An exposed phenylalanine marks this site on the target, a POTRA domain-containing protein from a Vulcanimicrobiota bacterium. Its ring sits on a helix beside an open strand edge, and the sequence used here may be just one domain of the protein. The binder is a 63-residue minibinder. All structures and binding effects described here are computed predictions, not laboratory measurements.

Target: MPRHTNASLAALCAAISLAIPTSATAATPAPPSIARVDAVARARGNRRALAVAIGERLFTHVLPVQLLEIRASGLGNRAYVGLRFSGEKFHGSVSKAELDRELADAVETAFAVSQQIREVDCWIVVPIPVAPGTVVSGDKAMPTERDVFTLSVRRGESAAHLARRLKGGEGIVVDPEWIAHALAKGVPHA

Starting binder: MKTITVTKIMVVRKDDDDDDDDENADWTVRFPEYDEGLLEEILRNLPPTSEVRIMSNIIPERR

A model of the two together, with the target as the first chain:
Amino acid sequence: MPRHTNASLAALCAAISLAIPTSATAATPAPPSIARVDAVARARGNRRALAVAIGERLFTHVLPVQLLEIRASGLGNRAYVGLRFSGEKFHGSVSKAELDRELADAVETAFAVSQQIREVDCWIVVPIPVAPGTVVSGDKAMPTERDVFTLSVRRGESAAHLARRLKGGEGIVVDPEWIAHALAKGVPHA
Amino acid sequence: MKTITVTKIMVVRKDDDDDDDDENADWTVRFPEYDEGLLEEILRNLPPTSEVRIMSNIIPERR
């Protein structure tokens, strides 16, 4: 069982790679363009299916009361997921440690749906109060929301590293007035 | 332990009206507030292209 330097295997792999992208996909049907290959890859990952699957999984396991919105965006075979949670539905009944665990779980759940998901962004939002005397045309004004917590996680961050970031606040924007009131107003934890 | 039933309506929408390529469209799933007395109103007020799913779960009352 002699083992030789595999220069010929390396050269063969390089030659095969160069030949395969240019000819193997140009069979009897019209050859797929790069854009068409990307379209097939996007259809297999289907951003609608990603958003629905994430919603179904998050509803059964993570913050089902607070979950407001999932957005799936991207280009080609790269998807980016946004998760929005209500900051008004914590009522002081959720500790910081529970919040951190729930957010980490939401991120991990979203990534598990598809390898196409390159980044998961989480927002906690609250309505901006409408000033007294504000006049609106037609129906009642819809409140504008503001971010009180933001987190971005790229695929590849370990669970341990994310947990440390959530605890220490690295790369996380938090409205200190919101977090003090949302978590501190509840019944003391046991 | 006390529990509550949480029911959510999942509304699935395509975000972009520019449809040169549906495969590039953004998609949003929203969870409007659900109340049994409001279900008919919620369904009546959905955009025409919305897909709707109803989901329920039993969770501890603290949430």

In the starting complex, the binder's second strand pairs with the target's edge strand, with backbone hydrogen bonds from Trp27, Val29 and Phe31 to target Ala72, Ile70 and Leu68. Binder Val6, Lys8, Met55 and Asn57 gather around the ring, target Phe59, while Met10 and Val12 lie against target Val52. Each variant makes one substitution in the working design, the best so far, and is compared with it.

## Variant 1: Asn57→Thr

With Asn57→Thr in the third strand, the binder is predicted to bind far better. Asn57 rests against target Phe59 and hydrogen-bonds to the backbone of target Thr60. Threonine keeps both contacts and, in a shifted pose, also meets target Pro64. Its branched shape suits a strand, and its methyl group plausibly fits these nonpolar rings better than an amide does. This becomes the working design.

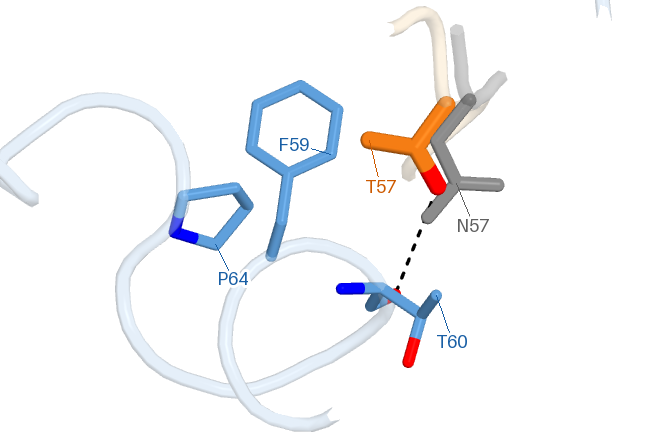
Asn57→Thr near target Phe59, Thr60 and Pro64, with the old binder overlaid on the new pose, the old side chain gray, the new one orange and target residues blue. In every panel, a dashed line is a polar contact in that particular model; a bond that most other predictions lack is treated as absent in the text.

## Variant 2: Thr7→Leu

The model suggests that Thr7→Leu severely hinders recognition of the target. Neither residue holds a lasting target contact from this first-strand position, so direct contacts do not explain the loss. The pose moves, and losing a strand-favoring threonine may disturb the neighboring binder residues Val6 and Lys8. Thr7 stays.

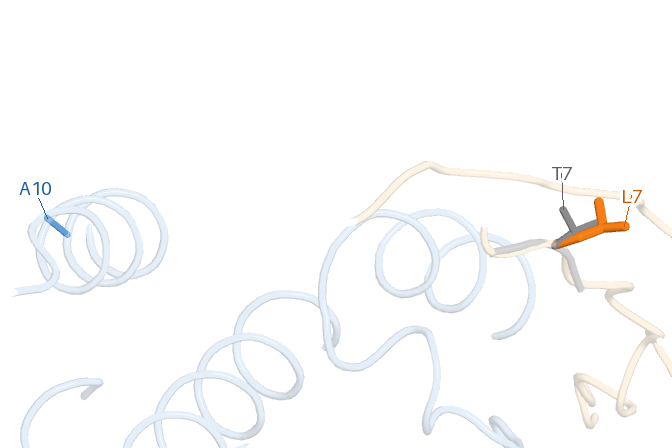
Thr7→Leu, shown with target Ala10.

## Variant 3: Glu51→Tyr

Glu51→Tyr is predicted to roughly preserve affinity. In the third strand, a salt bridge to target Arg48 gives way to tyrosine lying against that arginine. As the pose adjusts, binder Val12 leaves Arg48, and binder Asp26 swaps its salt bridge from target Arg71 to Arg47. The exchanges appear to balance, and Glu51 stays.

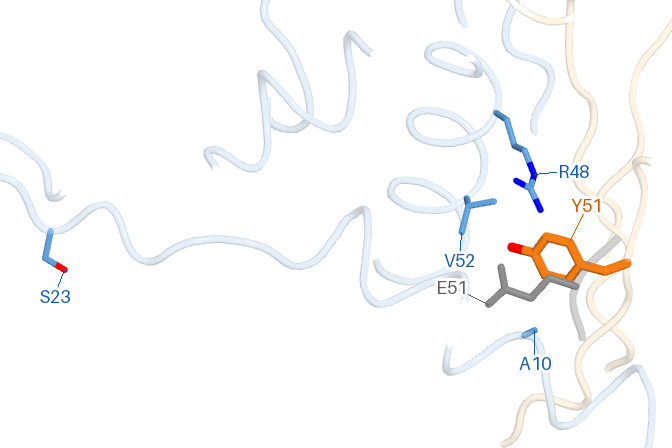
Glu51→Tyr, shown with target Ala10, Ser23, Arg48 and Val52.

## Variant 4: Arg53→Leu

Next to the working design, the Arg53→Leu variant is expected to bind far worse. Arg53 reaches from the third strand to form a salt bridge with target Glu56. Leucine touches target Val52 instead, and in the altered pose binder Thr57 loses target Pro64. The new nonpolar contact probably cannot make up for leaving the glutamate without its partner. Arg53 is retained.

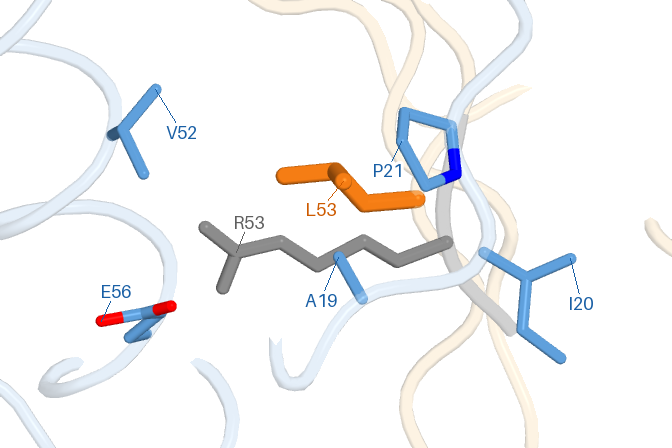
Arg53→Leu, shown with target Ala19, Ile20, Pro21, Val52 and Glu56.

## Variant 5: Val29→Phe

Adding Val29→Phe should, by prediction, make binding much weaker. Val29 sits in the paired strand, against target Ala51 and Val52. Phenylalanine keeps these contacts and the backbone pairing with target Ile70, and also reaches target Arg48. However, the pose shifts and binder Met10 and Val12 both lose target Val52. The ring seems too bulky for this space, so Val29 stays.

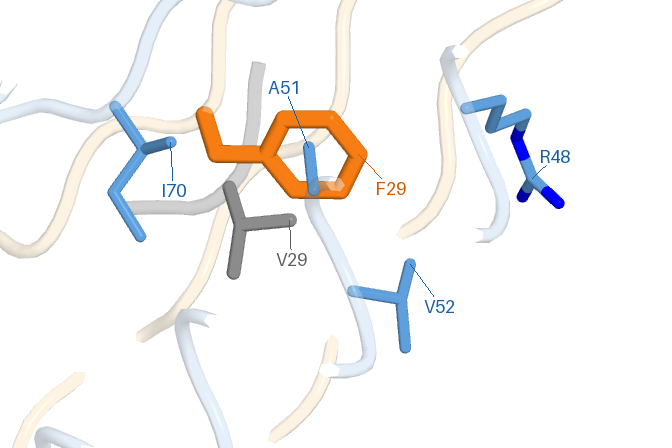
Val29→Phe, shown with target Arg48, Ala51, Val52 and Ile70.

## Variant 6: Ser50→Gly

Engineered into the working design, Ser50→Gly tightens predicted binding. Both residues only graze target Arg48 from the loop before the third strand, so local contacts offer little explanation. Glycine's flexible backbone may let the binder settle differently. In the new pose, binder Asp26 gains a salt bridge to target Arg47 and binder Arg62 meets target Ser93, although binder Ile59 leaves target Pro64. Gly50 is carried forward alongside Thr57.

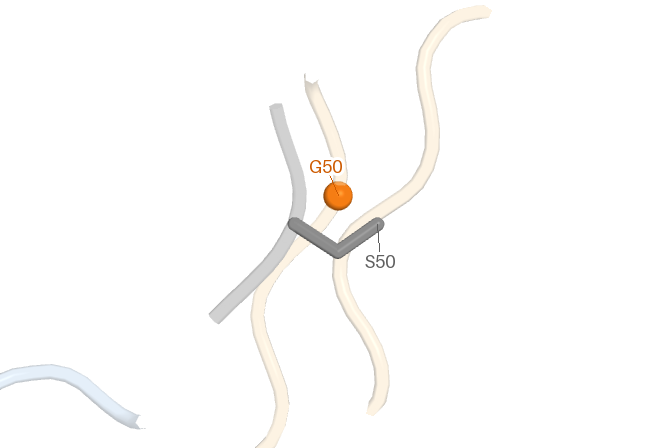
Ser50→Gly, with no target residue near enough to be drawn.

## Variant 7: Glu23→Lys

With Glu23→Lys in place, predicted binding is about the same. In the working design, this loop glutamate only brushes the target from Arg44 to Arg47. Lysine settles against target Arg44 and Gly45 as the pose shifts. Even reversing the charge matters little, which suggests a loosely held edge of the interface. Glu23 stays.

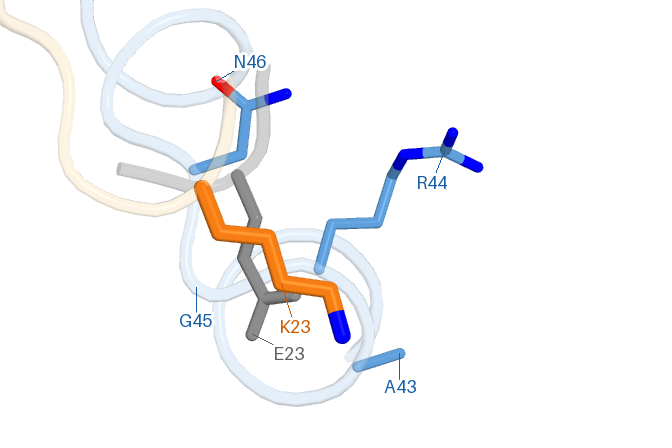
Glu23→Lys, shown with target Ala43, Arg44, Gly45 and Asn46.

## Variant 8: Glu51→Ser

The model suggests that Glu51→Ser has little effect on recognition. Serine replaces the salt bridge to target Arg48 with a hydrogen bond. The pose moves and some contacts lapse, including binder Asp26 with target Arg47 and binder Phe31 with target Phe59. As with tyrosine, the negative charge at this position appears dispensable. The substitution is not adopted.

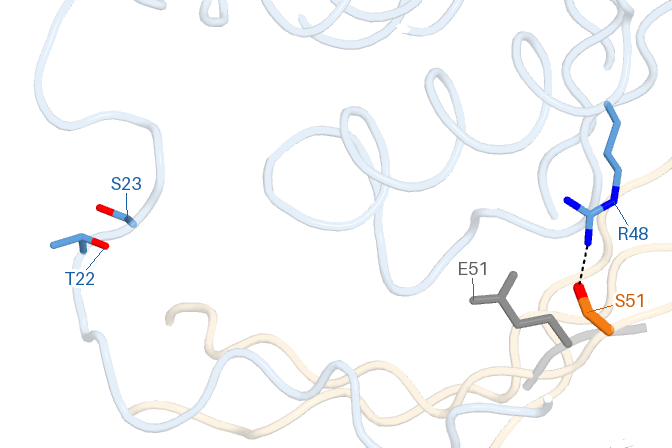
Glu51→Ser, shown with target Thr22, Ser23 and Arg48.

## Variant 9: Glu40→Gln

Glu40→Gln comes out as roughly affinity-preserving in the prediction. The position lies in the binder's helix, where neither side chain keeps hold of the target. Elsewhere, binder Ile59 regains target Pro64 and binder Arg62 no longer rests on target Ser93. This charge is probably too remote to matter, and Glu40 stays.

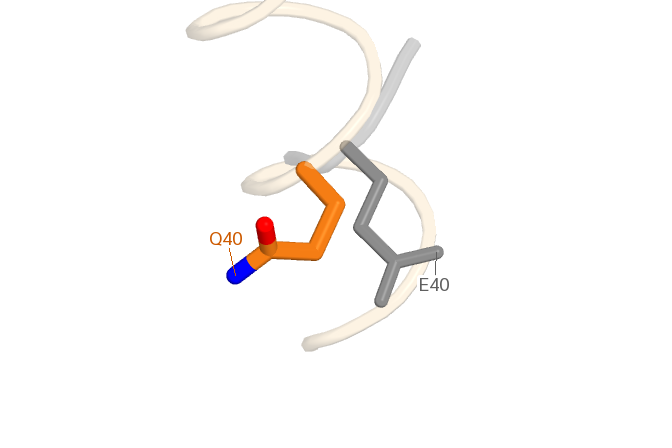
Glu40→Gln, with no target residue within drawing range.

## Variant 10: Val52→Ala

Compared with the working design, the Val52→Ala variant is predicted to bind about equally well. The binder's Val52, in the third strand, has no persistent target contact, and neither does alanine. In the shifted pose, binder Met10 gains target Glu56, while binder Phe31 loses its packing against target Leu68. A smaller nonpolar residue seems acceptable but offers no advantage, so valine stays.

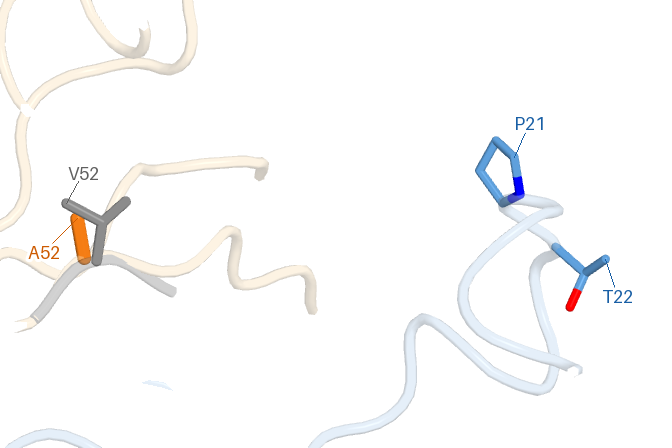
Binder Val52→Ala, shown with target Pro21 and Thr22.

## Variant 11: Val52→Gln

Introducing Val52→Gln is expected to make binding much weaker. Glutamine also forms no lasting target contact, but the pose changes, separating binder Met10 from target Val52 and binder Asp26 from target Arg47. Serine at position 51 loses these same contacts harmlessly, so they are unlikely to be the whole cause. Since alanine is tolerated, a longer polar side chain may unsettle the binder's own packing. Valine is kept.

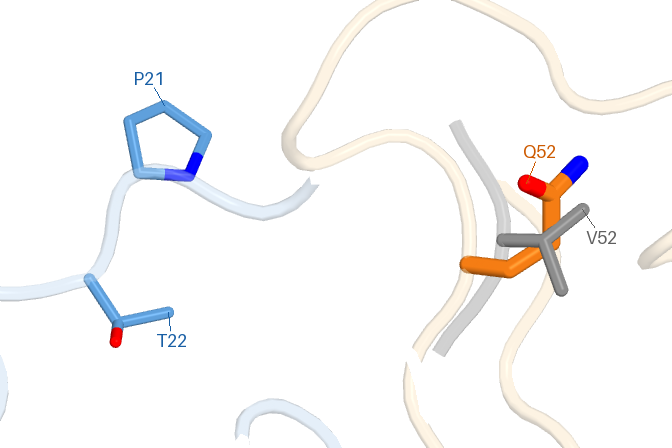
Binder Val52→Gln, shown with target Pro21 and Thr22.

## Variant 12: Arg30→Ile

Built into the working design, Arg30→Ile leaves predicted binding about where it is. Arg30, in the paired strand, forms a salt bridge with target Glu69, whereas isoleucine simply lies against that glutamate. A branched residue that favors strands may compensate for the lost charge pair. Arg30 stays.

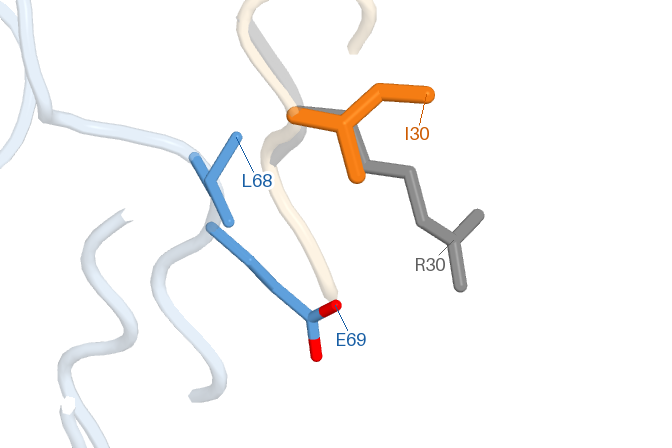
Arg30→Ile, shown with target Leu68 and Glu69.

## Variant 13: Asp15→Lys

With Asp15→Lys, the modelled binder holds the target about as well as before. A loop salt bridge to target Arg71 turns into two nearby positive charges, and binder Asp26 also loses its bridge to Arg71 as the pose moves. The contacts alone would suggest a penalty, but these pairs may be too exposed to water to contribute much. Asp15 stays.

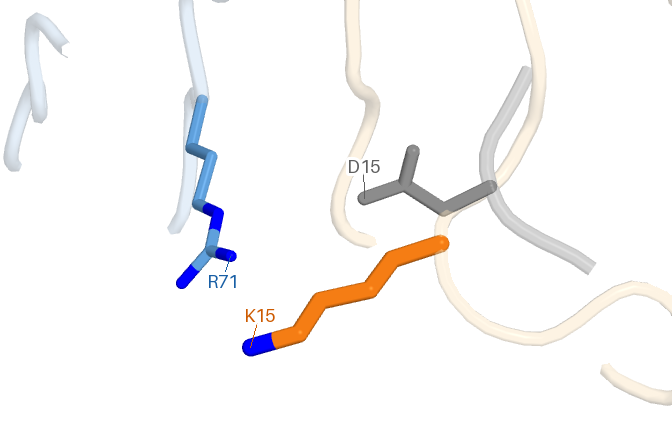
Asp15→Lys, shown with target Arg71.

## Variant 14: Glu51→Gln

The model indicates that Glu51→Gln leaves recognition essentially unchanged. Glutamine keeps the side chain's length and hydrogen-bonds to target Arg48 in place of the salt bridge, with a shift in pose. Together with tyrosine and serine, this suggests that Arg48 accepts quite varied partners here. Glu51 is retained.

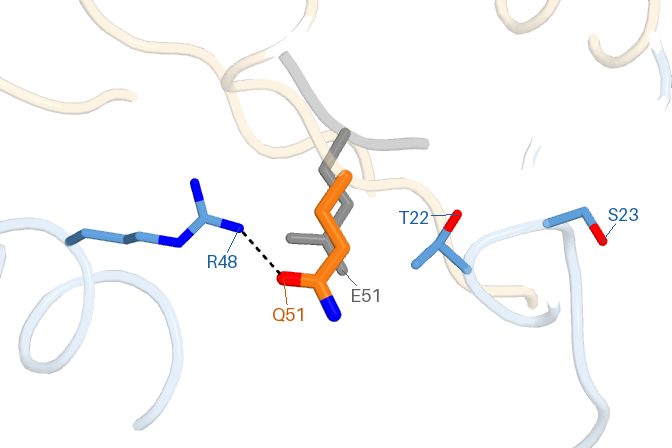
Glu51→Gln, shown with target Thr22, Ser23 and Arg48.

## Variant 15: Val52→Lys

Val52→Lys is predicted to be strongly affinity-lowering. Like valine, lysine has no stable target contact. The shifted pose brings binder Val6 and Ile59 onto target Pro64, but binder Asn24, Ala25 and Asp26 all let go of target Arg47. Lysine and glutamine are both long and polar, so the position probably needs a compact nonpolar residue for indirect, structural reasons. Valine stays.

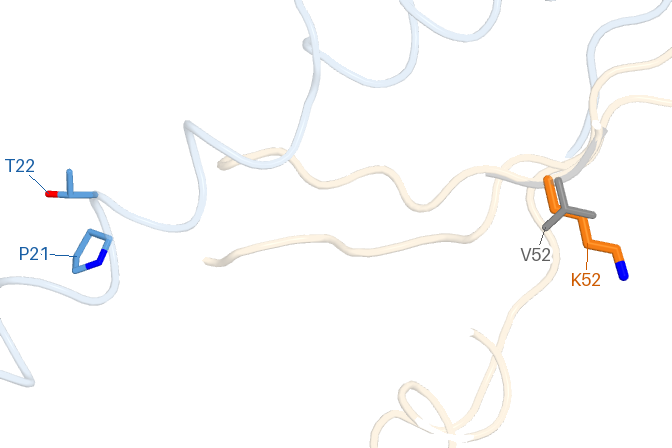
Binder Val52→Lys, shown with target Pro21 and Thr22.

## The final design

The best design overall carries Asn57→Thr and Ser50→Gly. It is predicted to bind far better than the starting binder, and its interface is modelled with confidence.

Final binder: MKTITVTKIMVVRKDDDDDDDDENADWTVRFPEYDEGLLEEILRNLPPTGEVRIMSTIIPERR

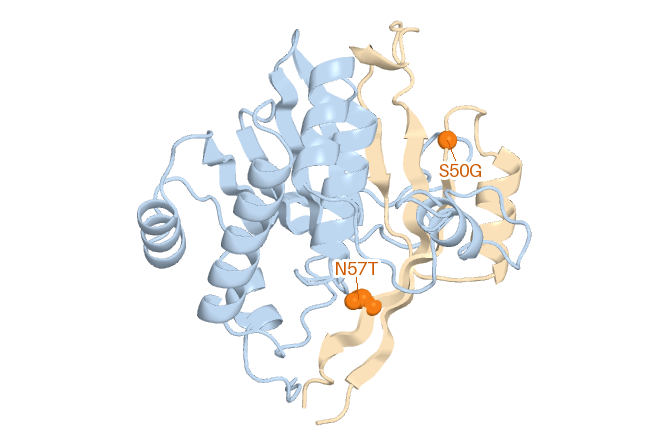
The whole final complex, with the target pale blue, the binder pale orange and the positions that differ from the start as orange spheres.

## What the target wants

The predictions favor a binder that pairs with the target's edge strand through positions 27, 29 and 31 while covering the adjacent helix. Position 29 suits a compact nonpolar side chain against target Ala51 and Val52, with binder Met10 and Val12 alongside. Around target Phe59, threonine is preferred to asparagine at position 57, where it also reaches target Pro64. Binder Val6, Lys8, Phe31 and Met55 complete that cluster, though their individual contributions are untested.

Among the charge pairs varied, binder Arg53 with target Glu56 appears to matter most. Binder positions 15, 23, 30, 40 and 51 each tolerate losing or reversing their charge, without a clear predicted gain.

The predictions also favor glycine at binder position 50, threonine at 7 and a small nonpolar residue at 52, although these have little or no target contact. They argue against a bulky ring at 29, leucine at 7 or 53, and long polar side chains at 52.